The target is a helix-turn-helix protein from Eubacterium aggregans, possibly just one domain of it. The site in question combined a loop carrying both hydrophobic and acidic residues with the faces of neighbouring helices, and the binder was a 115-residue nanobody.

Target sequence: MQNKPTDELLKILENCSMETAISLGIQMDDAEGLTFCNYLAACQNHHGIELAEIAQSAQIHRTYIYQIADGRRNPGRDKVIAISLAGGFSLDETQRLLKLSGNGSLYPKTSRDAILIKALYQHLSVMDVNLILEKQALRSL

Starting nanobody: EVQLVESGGGLVQAGESLRLSCAASGSIGIILAMGWYRQPPGKQREGVAAIFFDDKTVYAESVKGRFAISKANAKNTVYLQMNSLRPEDTAVYYCKVKEWDGSYWGQGTQVTVSS

Computed backbone of the complex, before any changes:
């Protein structure tokens, strides 16, 4: 579809496929800026988990998580953290996803973030984390 | 902190095949992509082929249909099968791995194709 309108071509370029970016003449080094959705896909592949599982565990609508994964939506901070818990992602992977989505890093000197960091280390579910946060009178994910 | 070791280069006749391999070791995180570059004599280094975490592949036009890239995730190893070799394929071939913290390069392996 080489004669698509410019807006459609821009949408194709916004897709999370590294192959598509490289097929448009961009080299592995110079063109491959990591995006939220490519890194999410890499984390999913590494951990062997599908989007449907993440959506269910994070209590995120399937439509919304597919829009995040396709790069059509940029998730907020608490959504990124919920996705990370649901996916079993490491703290380092979570921090990278937060950076790539333009959200603030988890900072261990705040009570809420310390709980979230501990939850990532302990592989707690989103439900269990929200129970802990509620008991501490802190905002749920 | 990632170390790459290429192997499989050598001298072959035009039309023959070679298989390059590159094993990554050290402190390896999520590998986003692995690929091959080459530097022909007196020329700039150029991209040859890449394979991504999702098994998608990309090839330079000059090698499509002749070269095939593959990987073995359990061994953190990427392969380049080079068929129907031509004298123009003579180069030092470099392995490259991309992860979050940057890109890593091997030291190169010489491939020489005689006519």
């Amino acid at each position: 579809m080489q004669n698509k309108p410019t807006d459609e071509l821009l949408k194709i370029l916004e897709n999370c496929s590294m192959e598509t970016a490289i097929s448009l003449g961009i080299q592995m080094d110079d063109a491959e800026g990591l995006t939220f959705c490519n890194y999410l896909a890499a984390c999913q592949n590494h951990h062997g988990i599908e989007l449907a599982e993440i959506a269910q565990s994070a209590q995120i609508h399937r439509t919304y998580i597919y829009q995040i994964a396709d790069g059509r939506r940029n998730p907020g901070r608490d959504k990124v953290i919920a996705i990370s818990l649901a996916g079993g992602f490491s703290l380092d992977e979570t921090q990278r996803l937060l950076k790539l989505s333009g959200n603030g890093s988890l900072y261990p000197k705040t009570s809420r973030d310390a709980i979230l960091i501990k939850a990532l280390y302990q592989h707690l579910s989103v439900m269990d984390v929200n129970l802990i946060l509620e008991k501490q009178a802190l905002r749920s994910l | 902190e990632v170390q790459l070791v290429e192997s499989g280069g050598g001298l072959v006749q035009a039309g023959e095949s070679l298989r390059l391999s590159c094993a990554a070791s050290g402190s390896i995180g999520i590998i986003l992509a692995m690929g091959w570059y080459r530097q022909p004599p007196g020329k700039q280094r150029e991209g040859v082929a890449a394979i991504f975490f999702d098994d998608k592949t990309v090839y330079a036009e000059s090698v499509k249909g002749r070269f095939a890239i593959s990987k073995a995730n359990a061994k953190n190893t990427v392969y380049l099968q080079m068929n129907s070799l031509r004298p123009e394929d003579t180069a030092v071939y470099y392995c490259k791995v991309k992860e979050w913290d940057g890109s890593y390069w091997g030291q190169g392996t010489q491939v020489t194709v005689s006519s």

Numbering runs sequentially along each chain, not by an antibody scheme. At the start, binder I30, F53 and W100 lay against the helices, while binder A33, Y37, A50, K96 and K98 surrounded target M28 in the loop. Every structure and binding verdict here was computed, and none comes from experiment. Each variant was made from the running best, and mutations always refer to the binder.

## Variant 1: K56->S

K56 in CDR2 rested against target E19. In the K56->S variant, predicted recognition of the target was poorer. No reliable pose emerged, so losing a favourable charge pairing is only a possible explanation.

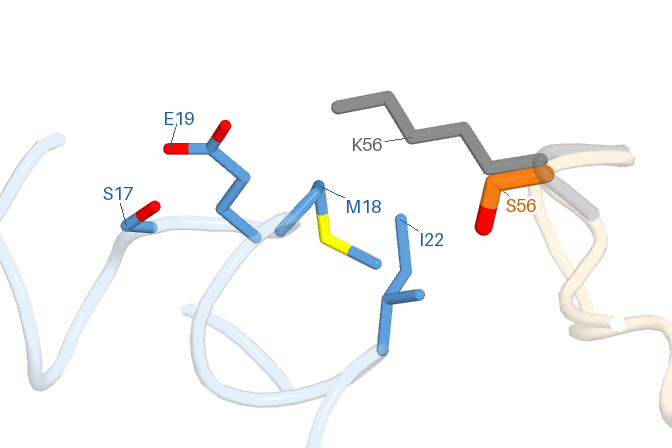
K56->S near target M18, E19 and I22, with the old side chain gray, the new one orange and target residues blue. These views use one predicted model apiece and draw its polar contacts as dashes; some don't hold up in repeat predictions, and the text doesn't count them.

## Variant 2: F52->Y and E99->V

F52 in CDR2 contacted target M18 and I22, while E99 in CDR3 had no consistent partner. With both mutations, the binder was predicted to bind more avidly, and this became the running best.

Y52 kept the same neighbours, and V99 remained unengaged. Binder K96 lost its salt bridge to target D29, but binder K98 and S103 gained hydrogen bonds to the target's D29 backbone and D30, respectively. Neither mutation can take sole credit.

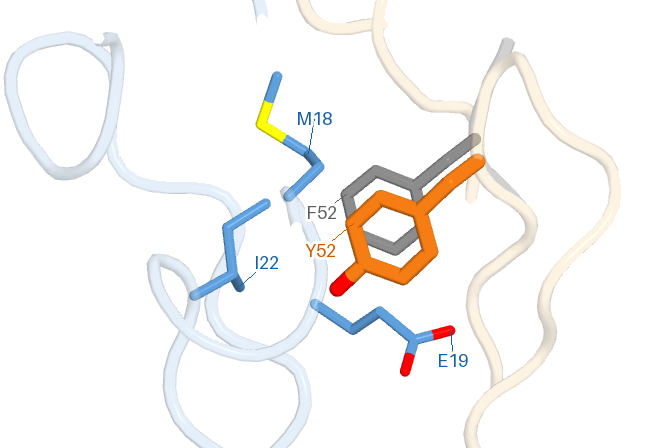
F52->Y beside target M18, E19 and I22.

## Variant 3: L32->F and V58->A

L32 in CDR1 sat against target L34 and Y39, and V58 in CDR2 against target I26. Owing to this pair, the modelled complex weakened greatly. F32 met target G33 and N38 instead, A58 only grazed target I26, and binder K56 left target E19. Looser packing may have been responsible.

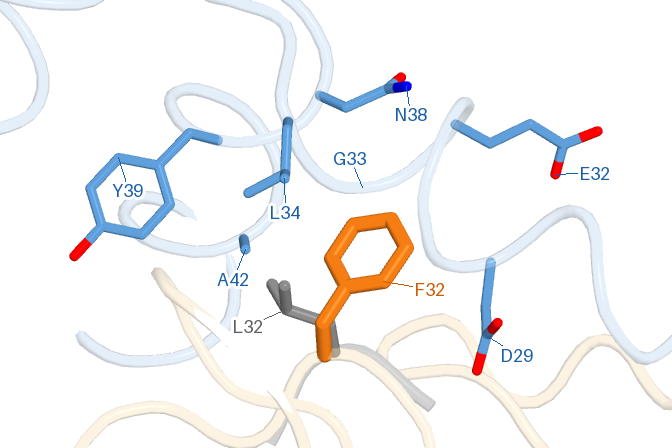
L32->F among target G33, L34, N38 and Y39.

## Variant 4: L32->F and K56->S

L32 touched target L34 and Y39, and K56 touched target E19. This double mutant showed enhanced predicted binding and became the running best.

F32 lay against target L34 and N38, while S56 had no stable contact. Binder Y52 and W100 gained hydrogen bonds to the backbone of target G25 and L34, respectively, although binder S103 lost its bond to target D30. Both mutations had appeared in losing variants, so their effects seemed to depend on context.

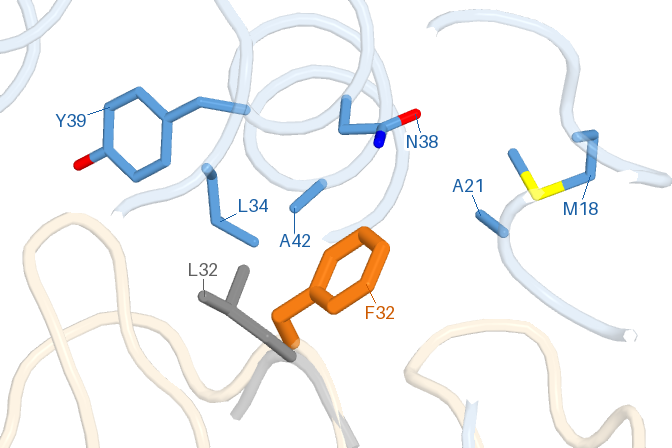
L32->F with target L34, N38, Y39 and A42.

## Variant 5: Y52->G

Y52 contacted target A21 and G25 and hydrogen-bonded to both backbones. In the Y52->G variant, computed recognition was far poorer. Glycine only brushed target M18 and I22, the pose moved, and binder Y37 lost its bond to target I26 and its contact with M28. The tyrosine had probably helped position the nanobody.

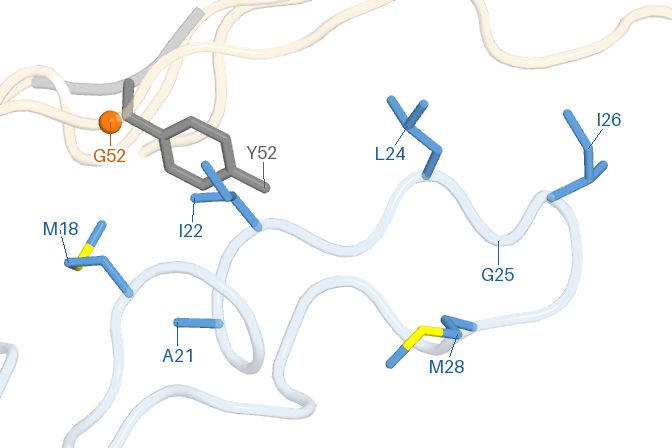
Y52->G near target M18, A21, I22 and G25.

## Variant 6: D54->N and V58->A

D54 in CDR2 lightly touched target M18 and N45, and V58 leaned on target I26. With these mutations, the binder was expected to bind far less avidly. A58 still reached target I26 and N54 skimmed target N45, but the pose shifted and binder Y37 lost its hold on target I26. This variant alone could not assign the blame.

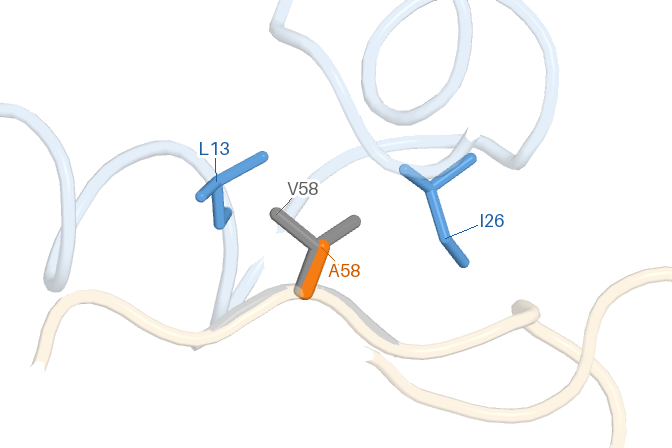
V58->A with target L13 and I26, the old binder laid onto the new pose.

## Variant 7: Y52->F and D54->N

Y52 bonded to the backbone of target A21 and G25, while D54 grazed target M18 and N45. Owing to the two mutations, the predicted complex weakened. In a shifted pose, F52 lay against target I22, and binder Y37 and V58 lost target I26. Phenylalanine lacks the hydroxyl needed for those backbone bonds, which plausibly contributed.

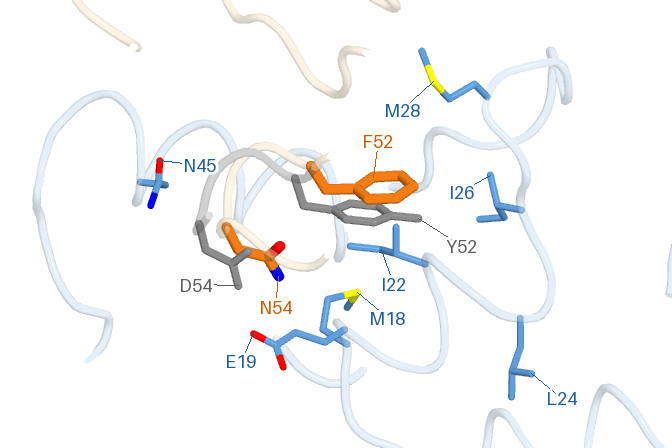
Y52->F and D54->N with target M18, I22, I26 and N45.

## Variant 8: F53->P and Y59->F

In CDR2, F53 covered target A41, A42 and N45, whereas Y59 scarcely reached target I26. The mutant's predicted binding was sharply diminished, with no dependable pose. Proline removes the aromatic surface and constrains the backbone, making it the likelier cause, though it was not tested alone.

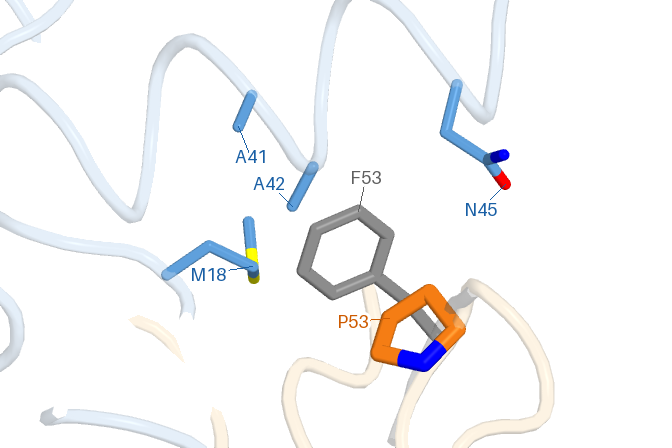
F53->P near target A41, A42 and N45, the variant laid onto the earlier design's pose.

## Variant 9: Y52->N and S103->E

Y52 engaged target A21 and G25, and S103 in CDR3 sat at the edge of target D29 and D30. In this variant, modelled recognition was much poorer, and the binder could not be placed reliably. Asparagine may have been too short to replace tyrosine, and glutamate may have been repelled by the aspartates.

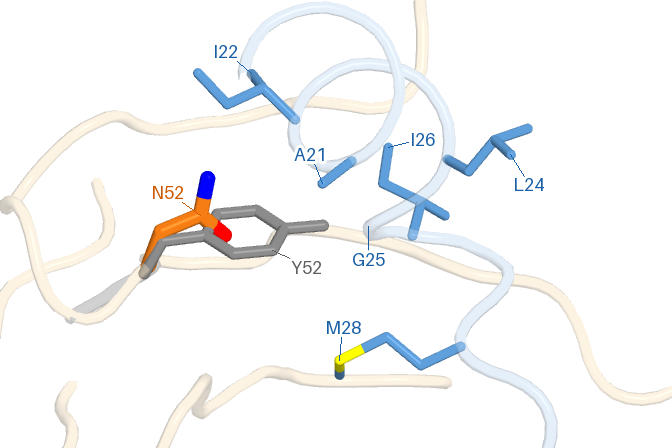
Y52->N near target A21, L24 and G25, the variant laid onto the earlier design's pose.

## Variant 10: K98->D and S103->R

K98 in CDR3 lay along target M28 and L34 and bonded to the backbone of target D29 and E32. S103 brushed target D29 and D30. With both replaced, the binder was predicted to bind much less avidly, and its pose was uncertain. A short acid probably could not stand in for lysine against this acidic loop, but the arginine's own effect remained unknown.

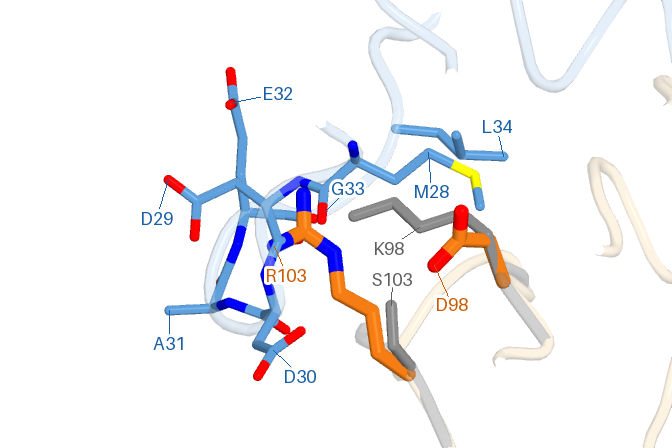
K98->D and S103->R along target M28 to L34, the variant laid onto the earlier design's pose.

## Variant 11: D54->N

D54 made only glancing contact with target M18 and N45. Owing to D54->N alone, the computed complex weakened greatly. N54 still grazed target N45, while binder Y37 lost its packing against target I26 and M28. The local contacts did not explain so large an effect.

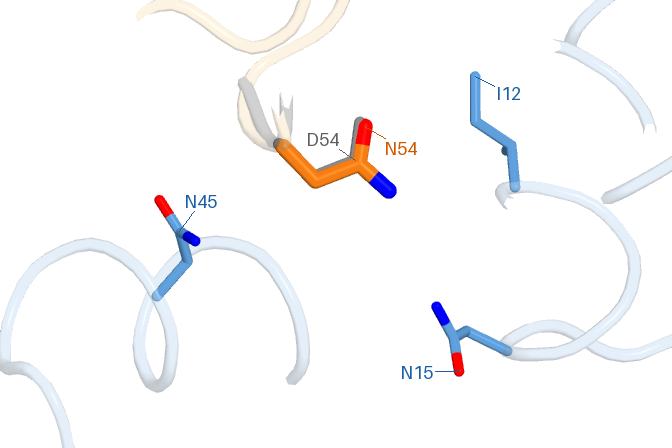
D54->N with target I12, N15 and N45, the old binder laid onto the new pose.

## Variant 12: G102->V and S103->E

In CDR3, G102 skimmed target E32 and G33, and S103 skimmed target D29 and D30. This mutant had greatly diminished predicted binding and no trustworthy pose. Added bulk, lost glycine flexibility or charge repulsion could each have contributed.

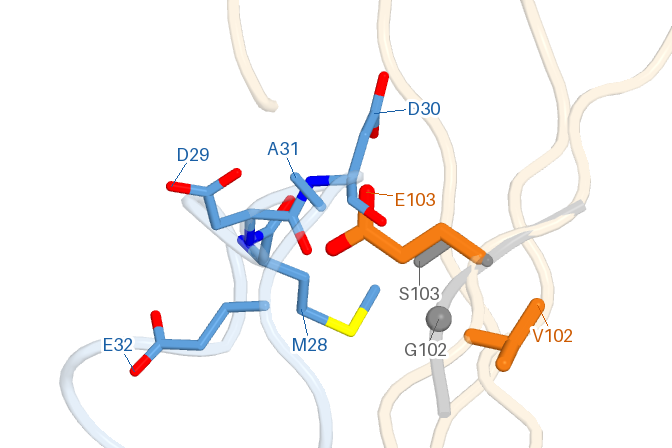
G102->V and S103->E near target D29, D30 and E32, the variant laid onto the earlier design's pose.

## Variant 13: S103->D

S103, lightly touching target D29 and D30, was now changed alone. In the S103->D variant, predicted recognition was far poorer. There was no reliable pose to inspect, but repulsion from the target's aspartates would fit this result and both earlier S103->E variants.

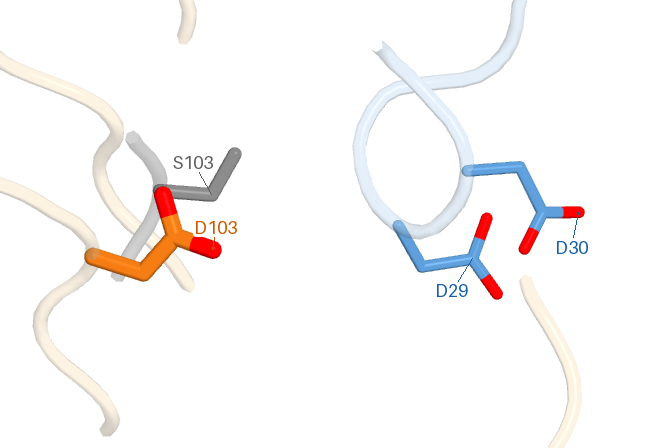
S103->D beside target D29 and D30.

## Variant 14: Y52->F

Y52 hydrogen-bonded to the backbone of target A21 and G25. With just its hydroxyl removed, the binder was expected to bind far less avidly. F52 found no lasting contact, the pose moved, and binder Y37 and V58 lost interactions with target I26. The hydroxyl therefore seemed important in this background. The contacts did not explain why variant 7, which also carried D54->N, suffered less.

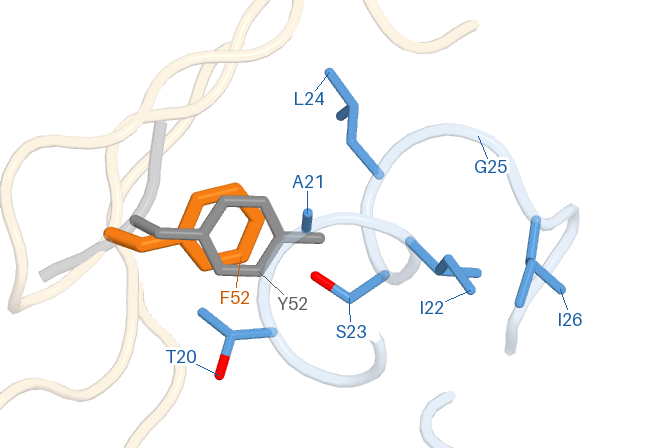
Y52->F near target A21, I22, G25 and I26.

## Variant 15: V99->E and S103->E

V99 had marginal contact with target L34, as did S103 with target D29 and D30. Owing to the two glutamates, the modelled complex weakened severely and had no well-defined pose. Negative charge near the acidic loop was again a likely cause.

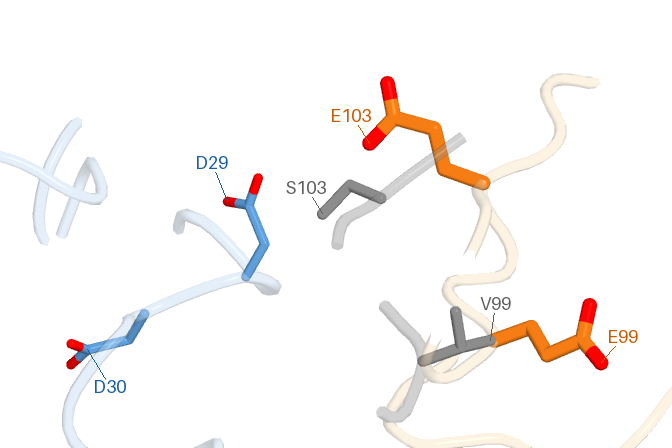
S103->E and V99->E with target D29 and D30.

## Variant 16: V58->A

V58 rested on target I26. The single mutant showed enhanced predicted binding and became the running best.

A58 contacted target G25 and I26. Binder F32 reached target L24, binder D54 bonded to target T20, and binder S56 bonded to the target's A21 backbone, although binder Y37 lost its packing on target I26. The smaller side chain may have let CDR2 settle closer, provided its neighbours were suitable: variant 3 differed from this design only in having K56, and variant 6 only in having N54.

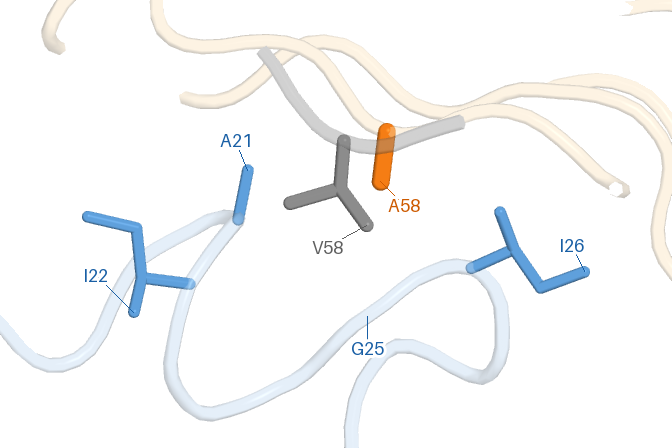
V58->A beside target A21, G25 and I26.

## Variant 17: F32->Y and S56->L

F32 nestled against target L24, L34 and N38, while S56 touched target A21 and bonded to its backbone. In this variant, computed recognition was far poorer, with no convincing pose. Leucine cannot make serine's side-chain hydrogen bond, and tyrosine's hydroxyl may have fitted badly, but the two effects were not separated.

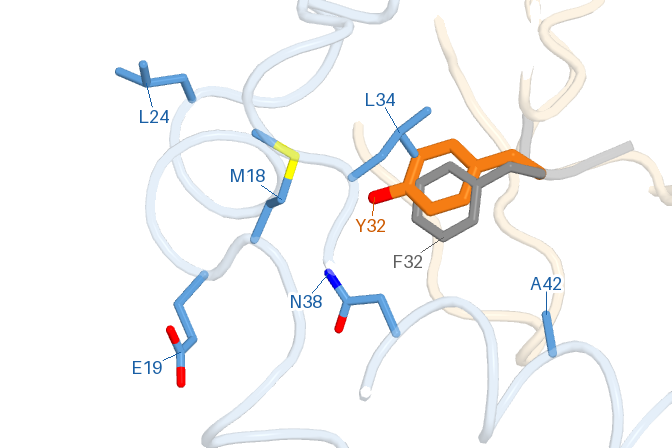
F32->Y among target L24, L34 and N38.

## What this target wants from a binder

The best design overall was variant 16, carrying L32->F, F52->Y, K56->S, V58->A and E99->V. Its predicted binding was far better than that of the start, and its interface was modelled with confidence.

Final sequence: EVQLVESGGGLVQAGESLRLSCAASGSIGIIFAMGWYRQPPGKQREGVAAIYFDDSTAYAESVKGRFAISKANAKNTVYLQMNSLRPEDTAVYYCKVKVWDGSYWGQGTQVTVSS

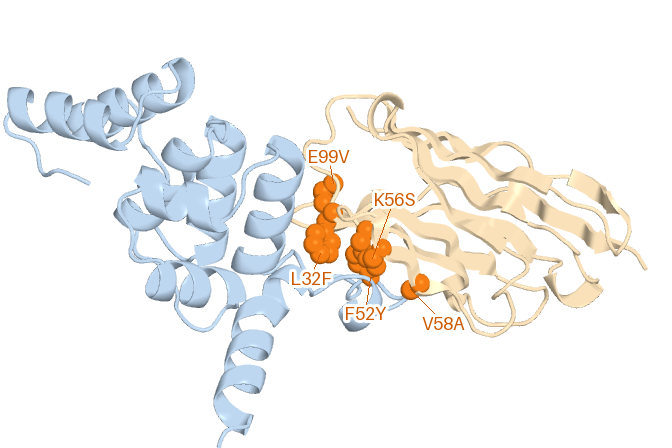
The whole final complex, with the target pale blue, the binder pale orange and side chains that differ from the start as orange spheres.

The predictions favoured hydrophobic side chains against the helices. Binder I30 covered target A42, C43, H46 and E93, binder F53 covered target A41, A42 and N45, and binder W100 met target Y39, R96, K99 and L100. Binder F32 lay against target L24, L34 and N38. I30 and W100 were never mutated, so their importance rests on contacts alone.

Along the target's loop, the favoured design enclosed target M28 and offered hydrogen bonds to the backbone through binder Y37, Y52, K96 and K98, with K96 also forming a salt bridge to target D30. In CDR2, single mutations supported tyrosine at 52 and aspartate at 54. Alanine at 58 helped when D54 and S56 accompanied it.

The predictions argued against removing the hydroxyl of binder Y52, neutralising D54 or placing an acid at 103. Proline at 53, acids at 98 or 99, valine at 102, and tyrosine at 32 with leucine at 56 also looked unfavourable, although each was seen only in a double mutant.